Q: The target is the BRCT domain of DNA ligase from Synechococcus sp.

Target sequence: AVSQVLAGKKFVITGTLPTLSRQQAKAWIESRGGKVTASVSRQTDYVVVGSDPGSKLKQAQALGIPLLSEAELLALDPK

Starting antibody Fv: VH: EVQLVESGGGLVQPGGSLRLSCAASGFLLSDFTMNWVRQAPGKGLEWVGQIQAKVYGSTTHYAESVKGRFTISRDDSKNSLYLQMNSLKTEDTAVYYCARMPEALLGAFDYWGQGTTVTVSS VL: DIVMTQTPLSLSVTPGQPASISCKSSQSVVNRRGNTYLNWVLQKPGQSPQRLIYEVSNRASGVPDRFSGSGSGTDFTLKISRVEAEDVGVYYCMQALNGITFGQGTKLEIK

Structure prediction before any mutation:
């Protein structure tokens, strides 16, 4: 792992991110100790939102889960 | 690198208006919730208001002391944040800072500008 | 509004000695998901404020490990295990759960 700055944090990715593919974003998160799950739940810590997000955006809003752009995600571990 | 530079401060009479600017570089303002914070001479920090990141609909919120008088806006084409201040009072005299608030840091501000001074006096 | 109350408002400390600052909120600063919206900010003389501690106990990048934060619910503490001359400034706690409010600030000086 590159670091553990995201240890214990669960992420959902929705929509198309401006620079990273879904697989790349997943790898970025996991290499820093985070977990990426397919479904939004009460246990989800963040939802990373790209363009044309689906129902996961509304689910996150309903549960009060913080929404991150790709830029905000990457700012969690600046180089 | 991330930089925030405020400008537009100056001397203004009570009842007057002034617009402050915050120019951002190294990131897109629309990706982050942005805040204005002020500090009266010799006093502590006081939150003024915010404009939320685009993903939250760019919604604005204000401290009660400035509601109805101050307006926060963002111009994405210039990557600039604005604070329009109307009906200024002497108690609005302060250094005004803009600050970036990543949502994942639970309200912490990770970058602050250098501040711009507003003086409201006769 | 959630009121943040800091004590003491002023500290004068001999270098090498510990310092402790209390911050109490008028209401819980913990959201329904269990996240605590309590942060500490430092303003050194003549400078803009800077991030010190986020989410109760996490040190910002570059903050020495002599700084530690703790607390829960409404009661929070910032400790400096061994004060150094560079630590002078005003320390603010802040909450961001409902609006944003700062404590009054605690001025740390070297004796």
């Amino acid at each position: 792992a590159v670091s553990q700055v995201l240890a214990g944090k669960k992420f959902v990715i929705t929509g198309t991110l401006p620079t990273l593919s879904r697989q790349q974003a997943k790898a970025w998160i996991e290499s820093r100790g985070g977990k990426v799950t397919a479904s939004v739940s009460r246990q989800t810590d963040y939802v990373v939102v790209g363009s044309d997000p689906g129902s996961k955006l509304k689910q996150a809003q309903a549960l009060g889960i913080p929404l991150l752009s790709e830029a905000e995600l990457l700012a969690l571990d600046p180089k | 690198e991330v930089q925030l530079v405020e400008s537009g401060g100056g001397l203004v009479q009570p009842g007057g208006s002034l617009r402050l600017s915050c120019a951002a570089s190294g990131f897109l303002l629309s990706d982050f919730t942005m805040n204005w914070v002020r500090q009266a001479p010799g006093k502590g920090l006081e939150w003024v208001g915010q404009i939320q990141a685009k993903v939250y609909g760019s919604t604005t919120h204000y401290a009660e002391s400035v509601k109805g008088r101050f307006t926060i806006s963002r111009d994405d084409s210039k990557n600039s944040l604005y604070l329009q201040m109307n009906s200024l009072k002497t108690e609005d005299t302060a250094v005004y800072y803009c600050a970036r608030m990543p949502e994942a840091l639970l309200g912490a501000f990770d970058y602050w500008g250098q501040g711009t001074t507003v003086t409201v006096s006769s | 509004d959630i009121v943040m109350t800091q004590t003491p408002l002023s500290l004068s400390v001999t270098p090498g000695q510990p310092a402790s600052i209390s911050c109490k909120s008028s209401q819980s600063v913990v959201n329904r998901r269990g996240n605590t919206y309590l942060n500490w900010v430092l303003q050194k003389p003549g400078q803009s404020p800077q991030r010190l501690i986020y989410e109760v106990s996490n040190r910002a990048s570059g903050v020495p490990d002599r700084f530690s934060g703790s607390g829960s619910g409404t009661d929070f503490t910032l400790k400096i295990s061994r004060v150094e001359a560079e630590d002078v400034g005003v320390y603010y706690c802040m909450q961001a759960l409902n609006g944003i409010t700062f404590g009054q600030g605690t001025k740390l000086e070297i004796k």

A: All the structures and binding effects here are computed predictions, not measurements.

Q: Numbering each chain sequentially, the first candidate is heavy-chain P102L, where CDR-H3's proline only grazes the target's Glu72. True or false: this swap would boost predicted affinity.

A: True, predicted affinity rises sharply, making this the baseline. Leu102 rests against that helical Glu72, which also gains a hydrogen bond from the backbone of heavy-chain Ala104. Leucine probably helps through its longer reach and by freeing the backbone from proline's constraint.

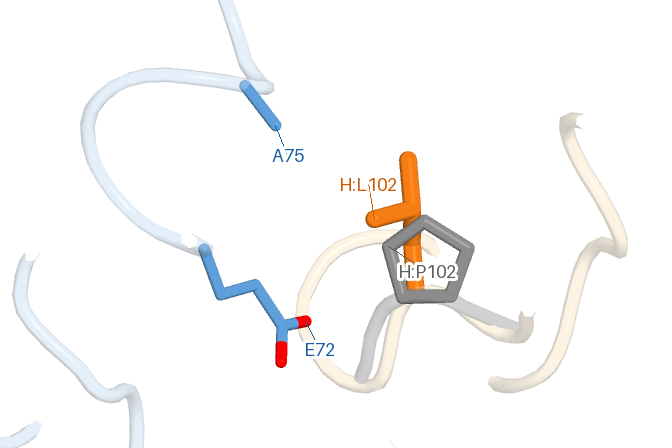
Heavy-chain P102L beside target Glu72 and Ala75, with the old side chain gray, the new one orange and target residues blue. Only one of the repeated predictions is pictured each time, with dashes for its possible hydrogen bonds; the discussion ignores those that don't recur across predictions.

Q: Heavy-chain Ala104 nestles against target Tyr46, Leu68 and Leu76, its backbone hydrogen-bonding to Tyr46 and Glu72. Is the antibody predicted to bind better or worse after A104W?

A: Far worse, by prediction, so alanine stays. The tryptophan candidate has no reliably modelled pose, leaving its contacts unknown. The likely trouble is a bulky ring in a space suited to a methyl group.

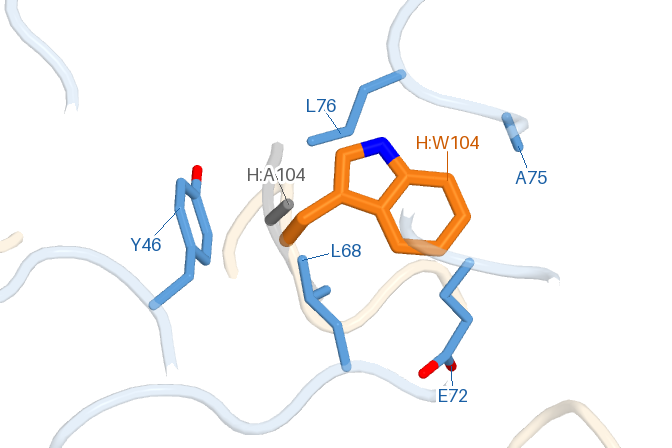
Heavy-chain A104W with target Tyr46, Leu68, Glu72, Ala75 and Leu76.

Q: What's the predicted binding verdict on light-chain R32M plus E55F? Arg32 in CDR-L1 has no stable target contact, and Glu55 in CDR-L2 just brushes target Lys9.

A: Indifferent: no real change is predicted, and the baseline stands. Met32 finds no partner, while Phe55 only skims target Lys9 and Tyr46. Neither seems to bury enough hydrophobic surface to matter.

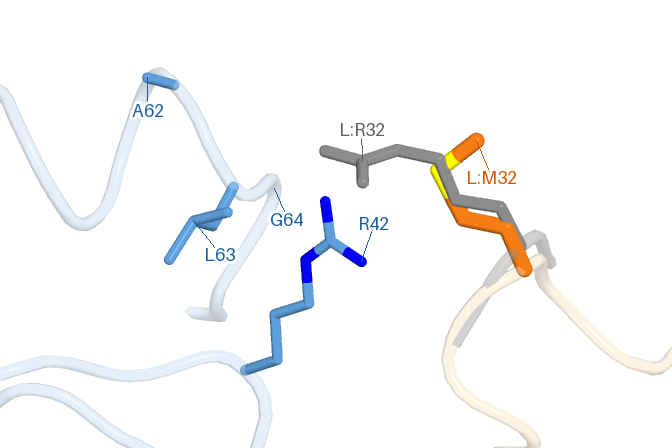
Light-chain R32M with target Arg42, Ala62, Leu63 and Gly64.

Q: In CDR-H2, heavy-chain Tyr56 lies against target Leu67 and hydrogen-bonds to its backbone. True or false: Y56S would raise computed affinity.

A: True, modelled affinity goes up, and Ser56 joins the baseline. It hardly reaches Leu67, but heavy-chain Val55 now meets target Leu68, heavy-chain Leu102 meets target Leu76, and the backbone of heavy-chain Glu103 bonds to target Tyr46. Light-chain Arg33 loses its hydrogen bond to the target's Arg42 backbone. Removing the ring may let the heavy-chain loops settle closer.

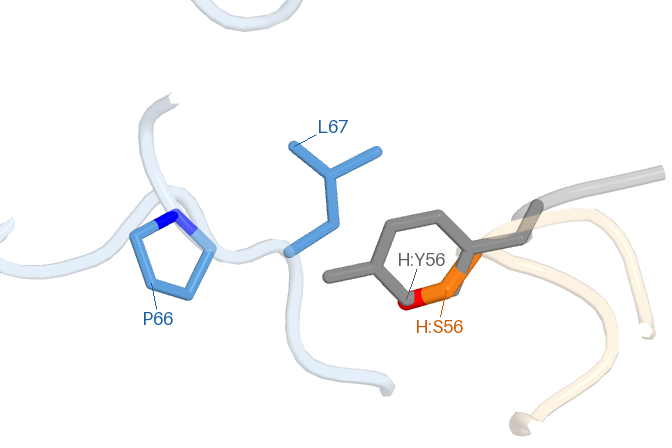
Heavy-chain Y56S with target Pro66 and Leu67.

Q: Would modelled binding be better or worse after heavy-chain D31N and L102I? Asp31 in CDR-H1 touches target Ser69 and Ala71, its backbone bonding to Ser69, while Leu102 leans on target Leu76.

A: Worse, the prediction suggests, so neither is kept. Both new residues retain those contacts, and heavy-chain Val55 adds one with target Val49. The contacts don't explain the decline, which could come from either the lost charge or the altered branching.

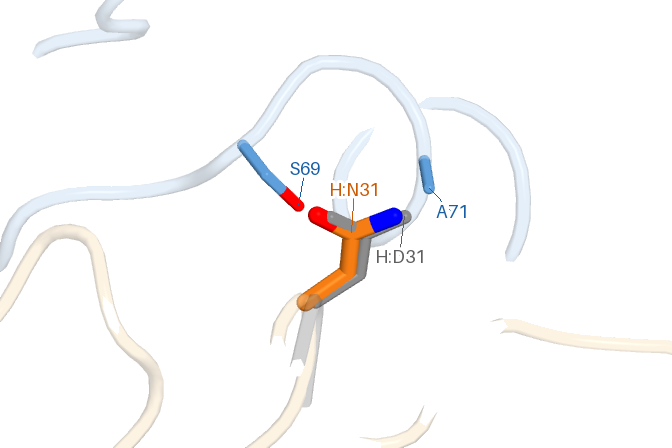
Heavy-chain D31N with target Ser69 and Ala71.

Q: What's the verdict on heavy-chain K54E with E103I? Lys54 has no lasting target contact; Glu103 sits against target Leu68 and bonds through its backbone to target Tyr46.

A: Favorable: stronger binding is predicted, and both enter the baseline. Glu54 makes no lasting contact either, and Ile103 keeps Leu68 but loses the hydrogen bond. A nonpolar neighbor for Leu68 or the charge reversal at 54 might help, but this pairing cannot separate them.

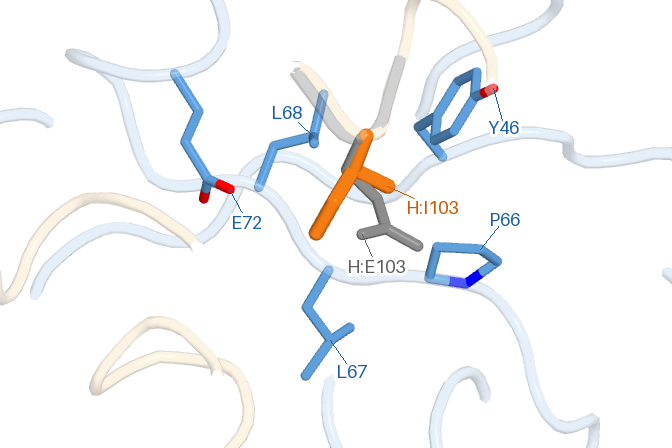
Heavy-chain E103I with target Tyr46, Pro66, Leu67, Leu68 and Glu72.

Q: Heavy-chain Gln52, in CDR-H2, doesn't consistently reach the target. True or false: Q52R would boost predicted affinity.

A: False; computed affinity stays level, and Gln52 remains. Arginine finds no steady contact either, so its added length and charge presumably go unused.

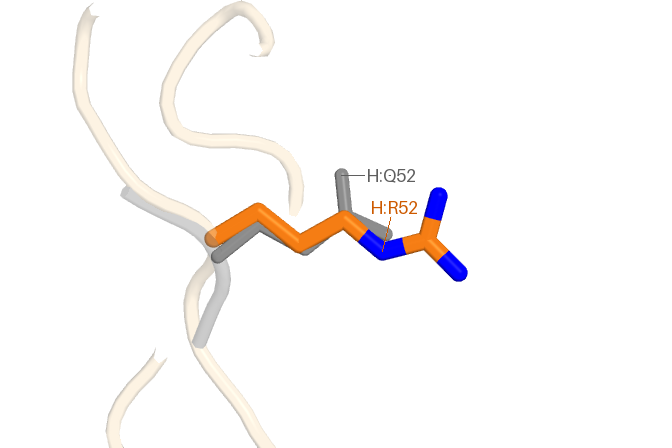
Heavy-chain Q52R, with no target residue near enough to draw.

Q: Heavy-chain Ile103 contacts target Leu68, and heavy-chain Asp110 grazes target Ala75. Better or worse after I103A and D110Q?

A: Binding is expected to be worse, so both are dropped. Ala103 loses steady contact, Gln110 still grazes Ala75, and heavy-chain Leu102 gains packing against that same target residue. Alanine may be too short to cover Leu68, though the charge removed at 110 could also matter.

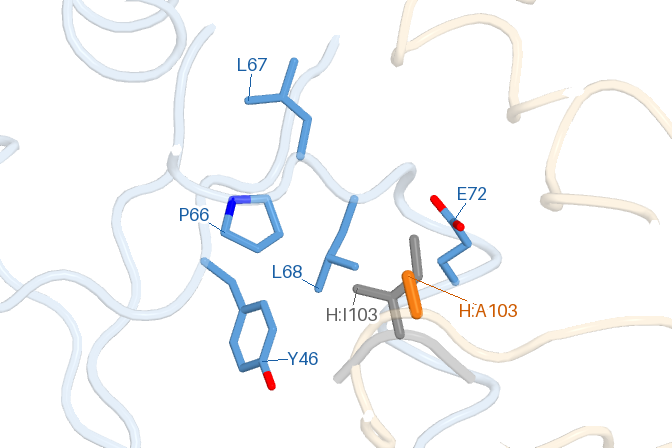
Heavy-chain I103A with target Tyr46, Pro66, Leu67, Leu68 and Glu72.

Q: What's the verdict on heavy-chain S30K with light-chain R32S? Ser30 has no regular target partner, while Arg32 in this baseline hydrogen-bonds to the backbone of target Leu63.

A: Indifferent: predicted binding hardly moves, and the baseline holds. Neither new residue engages the target. Heavy-chain Ser56 also loses a hydrogen bond it had to the target's Leu67 backbone, and light-chain Tyr54 parts from target Val5, suggesting these contacts contribute little.

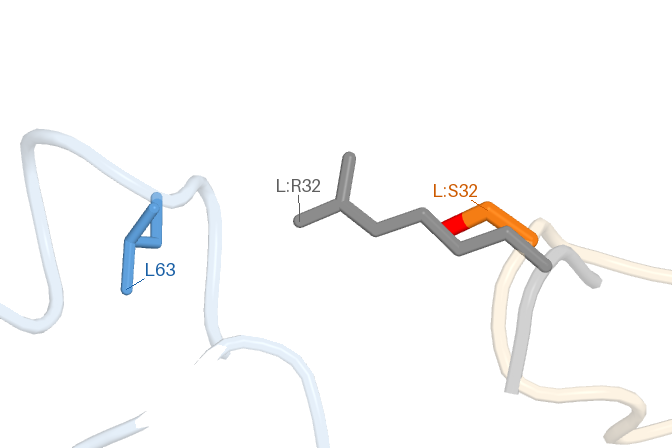
Light-chain R32S with target Leu63.

Q: Heavy-chain Thr33 lightly touches target Glu72, and light-chain Tyr54, a framework residue, rests on target Val5. True or false: heavy-chain T33Y plus light-chain Y54W would improve computed affinity.

A: False; it should stay level in the model, and neither is adopted. Tyr33 has no stable contact, and Trp54 simply takes over at Val5. The larger rings apparently find nothing more to grip.

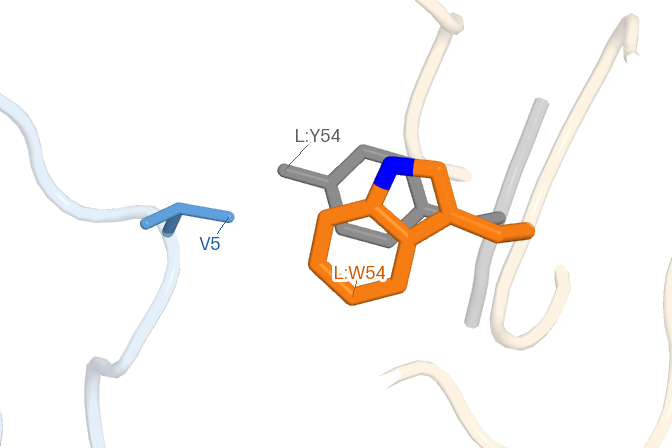
Light-chain Y54W with target Val5.

Q: Is the antibody expected to bind better or worse with heavy-chain L106G and light-chain N98D? Leu106 in CDR-H3 skims target Tyr46, and Asn98 in CDR-L3 has no persistent contact.

A: Better, as predicted binding goes, and both carry forward. Neither new residue holds the target, and two contacts disappear: heavy-chain Ser56 with target Leu67, and light-chain Tyr54 with target Val5. The contacts leave the gain unexplained, though glycine's flexibility or the added negative charge might contribute.

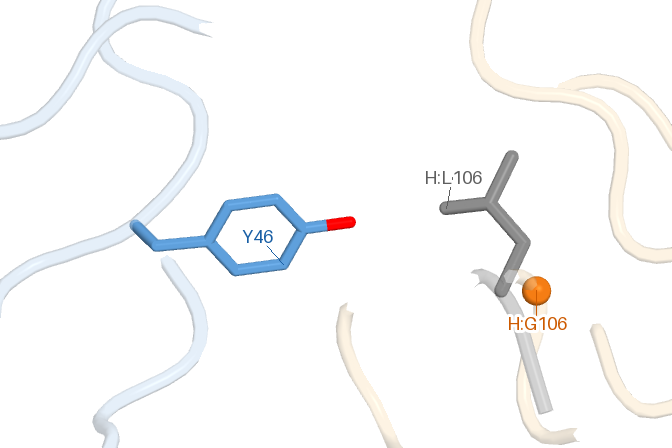
Heavy-chain L106G with target Tyr46.

Q: What's the verdict on heavy-chain L102F with light-chain E55D? Leu102 presses on target Leu76, and Glu55 now forms a salt bridge with target Lys9.

A: Unfavorable: weaker binding is predicted, so the baseline stays. Phe102 contacts target Glu72 and Leu76, and heavy-chain Leu105 reaches target Leu6, but the shorter Asp55 loses the bridge. The ring may fit awkwardly despite its extra contact, although neither swap can be blamed alone.

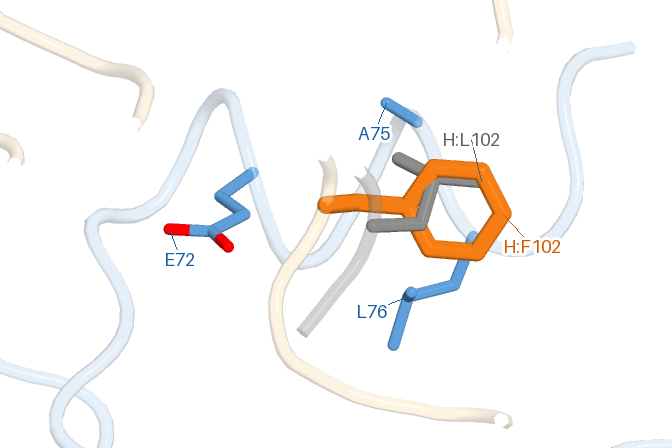
Heavy-chain L102F with target Glu72, Ala75 and Leu76.

Q: Light-chain Arg32 now lies near another positive charge, target Arg42, while light-chain Asn58 has no firm contact. True or false: R32S with N58K would boost modelled affinity.

A: False; expected affinity is about the same, and neither is retained. Ser32 makes no contact, and Lys58 approaches target Lys9, perhaps trading one repulsion for another. Heavy-chain Ser56 regains its bond to target Leu67, while light-chain Arg33 loses contact with target Asp45.

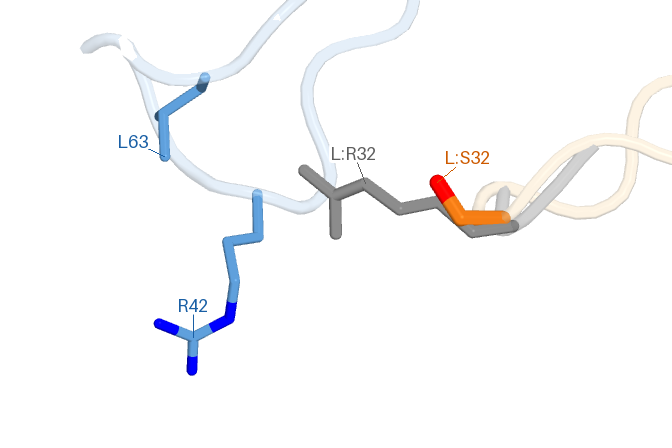
Light-chain R32S with target Arg42 and Leu63.

Q: Better or worse after heavy-chain F109M and light-chain R32Y? Phe109 doesn't engage the target, and Arg32 still sits near target Arg42.

A: Neither; modelled binding is similar, so the baseline is unchanged. Met109 stays unengaged, Tyr32 lies against Arg42, and heavy-chain Ser56 bonds to the target's Leu67 backbone. The like-charge pairing was probably costing little.

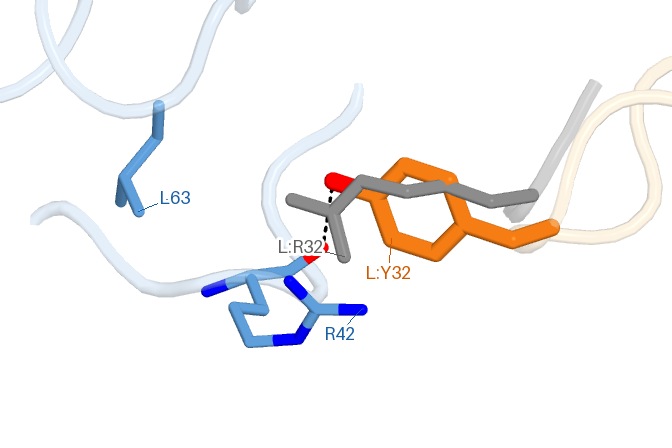
Light-chain R32Y with target Arg42 and Leu63.

Q: What's the verdict on light-chain E55V, which replaces the salt-bridge partner of target Lys9?

A: Indifferent: no real change in computed binding, and Glu55 stays. Val55 has no steady contact. Heavy-chain Ser56 recovers its bond to target Leu67, while heavy-chain Leu102 slips off target Leu76 and light-chain Arg33 off target Asp45. The bridge looks dispensable, perhaps because water competes for both charges, which casts more suspicion on L102F in the earlier pair.

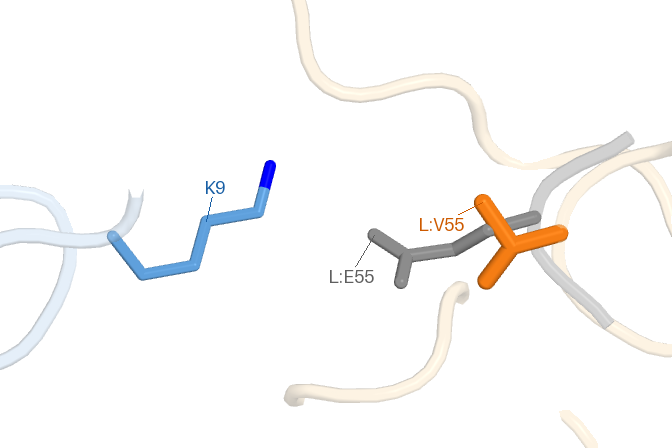
Light-chain E55V with target Lys9.

Q: Heavy-chain Ile103 now only brushes target Tyr46, Pro66, Leu67, Leu68 and Glu72. True or false: reverting it with I103E would raise computed affinity.

A: False; predicted affinity holds level, and isoleucine remains. Glu103 lies against target Pro66 and Leu68, while light-chain Arg33 loses its hydrogen bond to target Thr44 and its contact with Asp45. Glutamate's carbon stem may serve as well as isoleucine, hinting that K54E mattered in their joint gain, though the baseline has since changed.

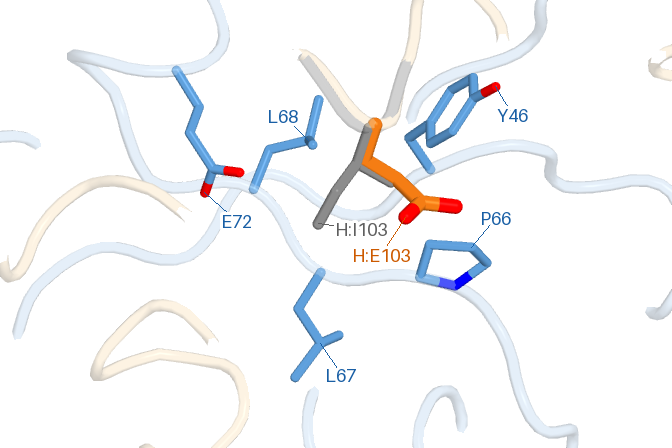
Heavy-chain I103E with target Tyr46, Pro66, Leu67, Leu68 and Glu72.

Q: Which candidate comes out best overall?

A: The one carrying heavy-chain K54E, Y56S, P102L, E103I and L106G with light-chain N98D. It has a confidently modelled interface and is predicted to bind far better than the start.

Its sequence: VH: EVQLVESGGGLVQPGGSLRLSCAASGFLLSDFTMNWVRQAPGKGLEWVGQIQAEVSGSTTHYAESVKGRFTISRDDSKNSLYLQMNSLKTEDTAVYYCARMLIALGGAFDYWGQGTTVTVSS VL: DIVMTQTPLSLSVTPGQPASISCKSSQSVVNRRGNTYLNWVLQKPGQSPQRLIYEVSNRASGVPDRFSGSGSGTDFTLKISRVEAEDVGVYYCMQALDGITFGQGTKLEIK

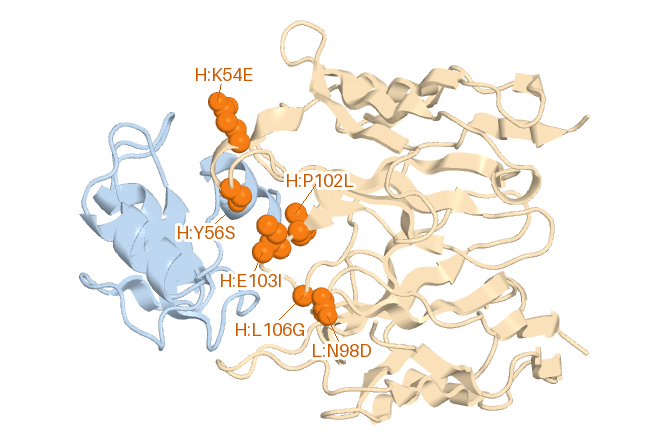
The whole final complex, with the target pale blue, the antibody pale orange and side chains that differ from the start as orange spheres.

Q: So what does this target want from a binder?

A: The predictions favor modestly sized nonpolar side chains over the target's Tyr46, Leu68 and Leu76. Heavy-chain Ala104 meets that whole patch, with heavy-chain Leu102 and Leu105 on Leu76 and heavy-chain Val55 on Leu68. The clearest gains come from heavy-chain leucine at 102 and a small serine at 56, while 103 accepts isoleucine or glutamate.

Alongside, heavy-chain Asp31 holds target Ser69 and Ala71, and the aromatic heavy-chain Phe32 covers the target helix at Ala71, Glu72 and Ala75. Polar light-chain Arg33 and Asn35 hydrogen-bond to the target loop at Thr44 and Asp45.

Above all, the predictions argue against tryptophan-sized bulk at heavy-chain 104. Isoleucine or phenylalanine at 102 and alanine at 103 are also suspect, though each appears only in a paired swap. Relieving the repulsion at light-chain 32 or preserving the salt bridge at light-chain 55 is expected to matter much less than the fit of the heavy-chain loops.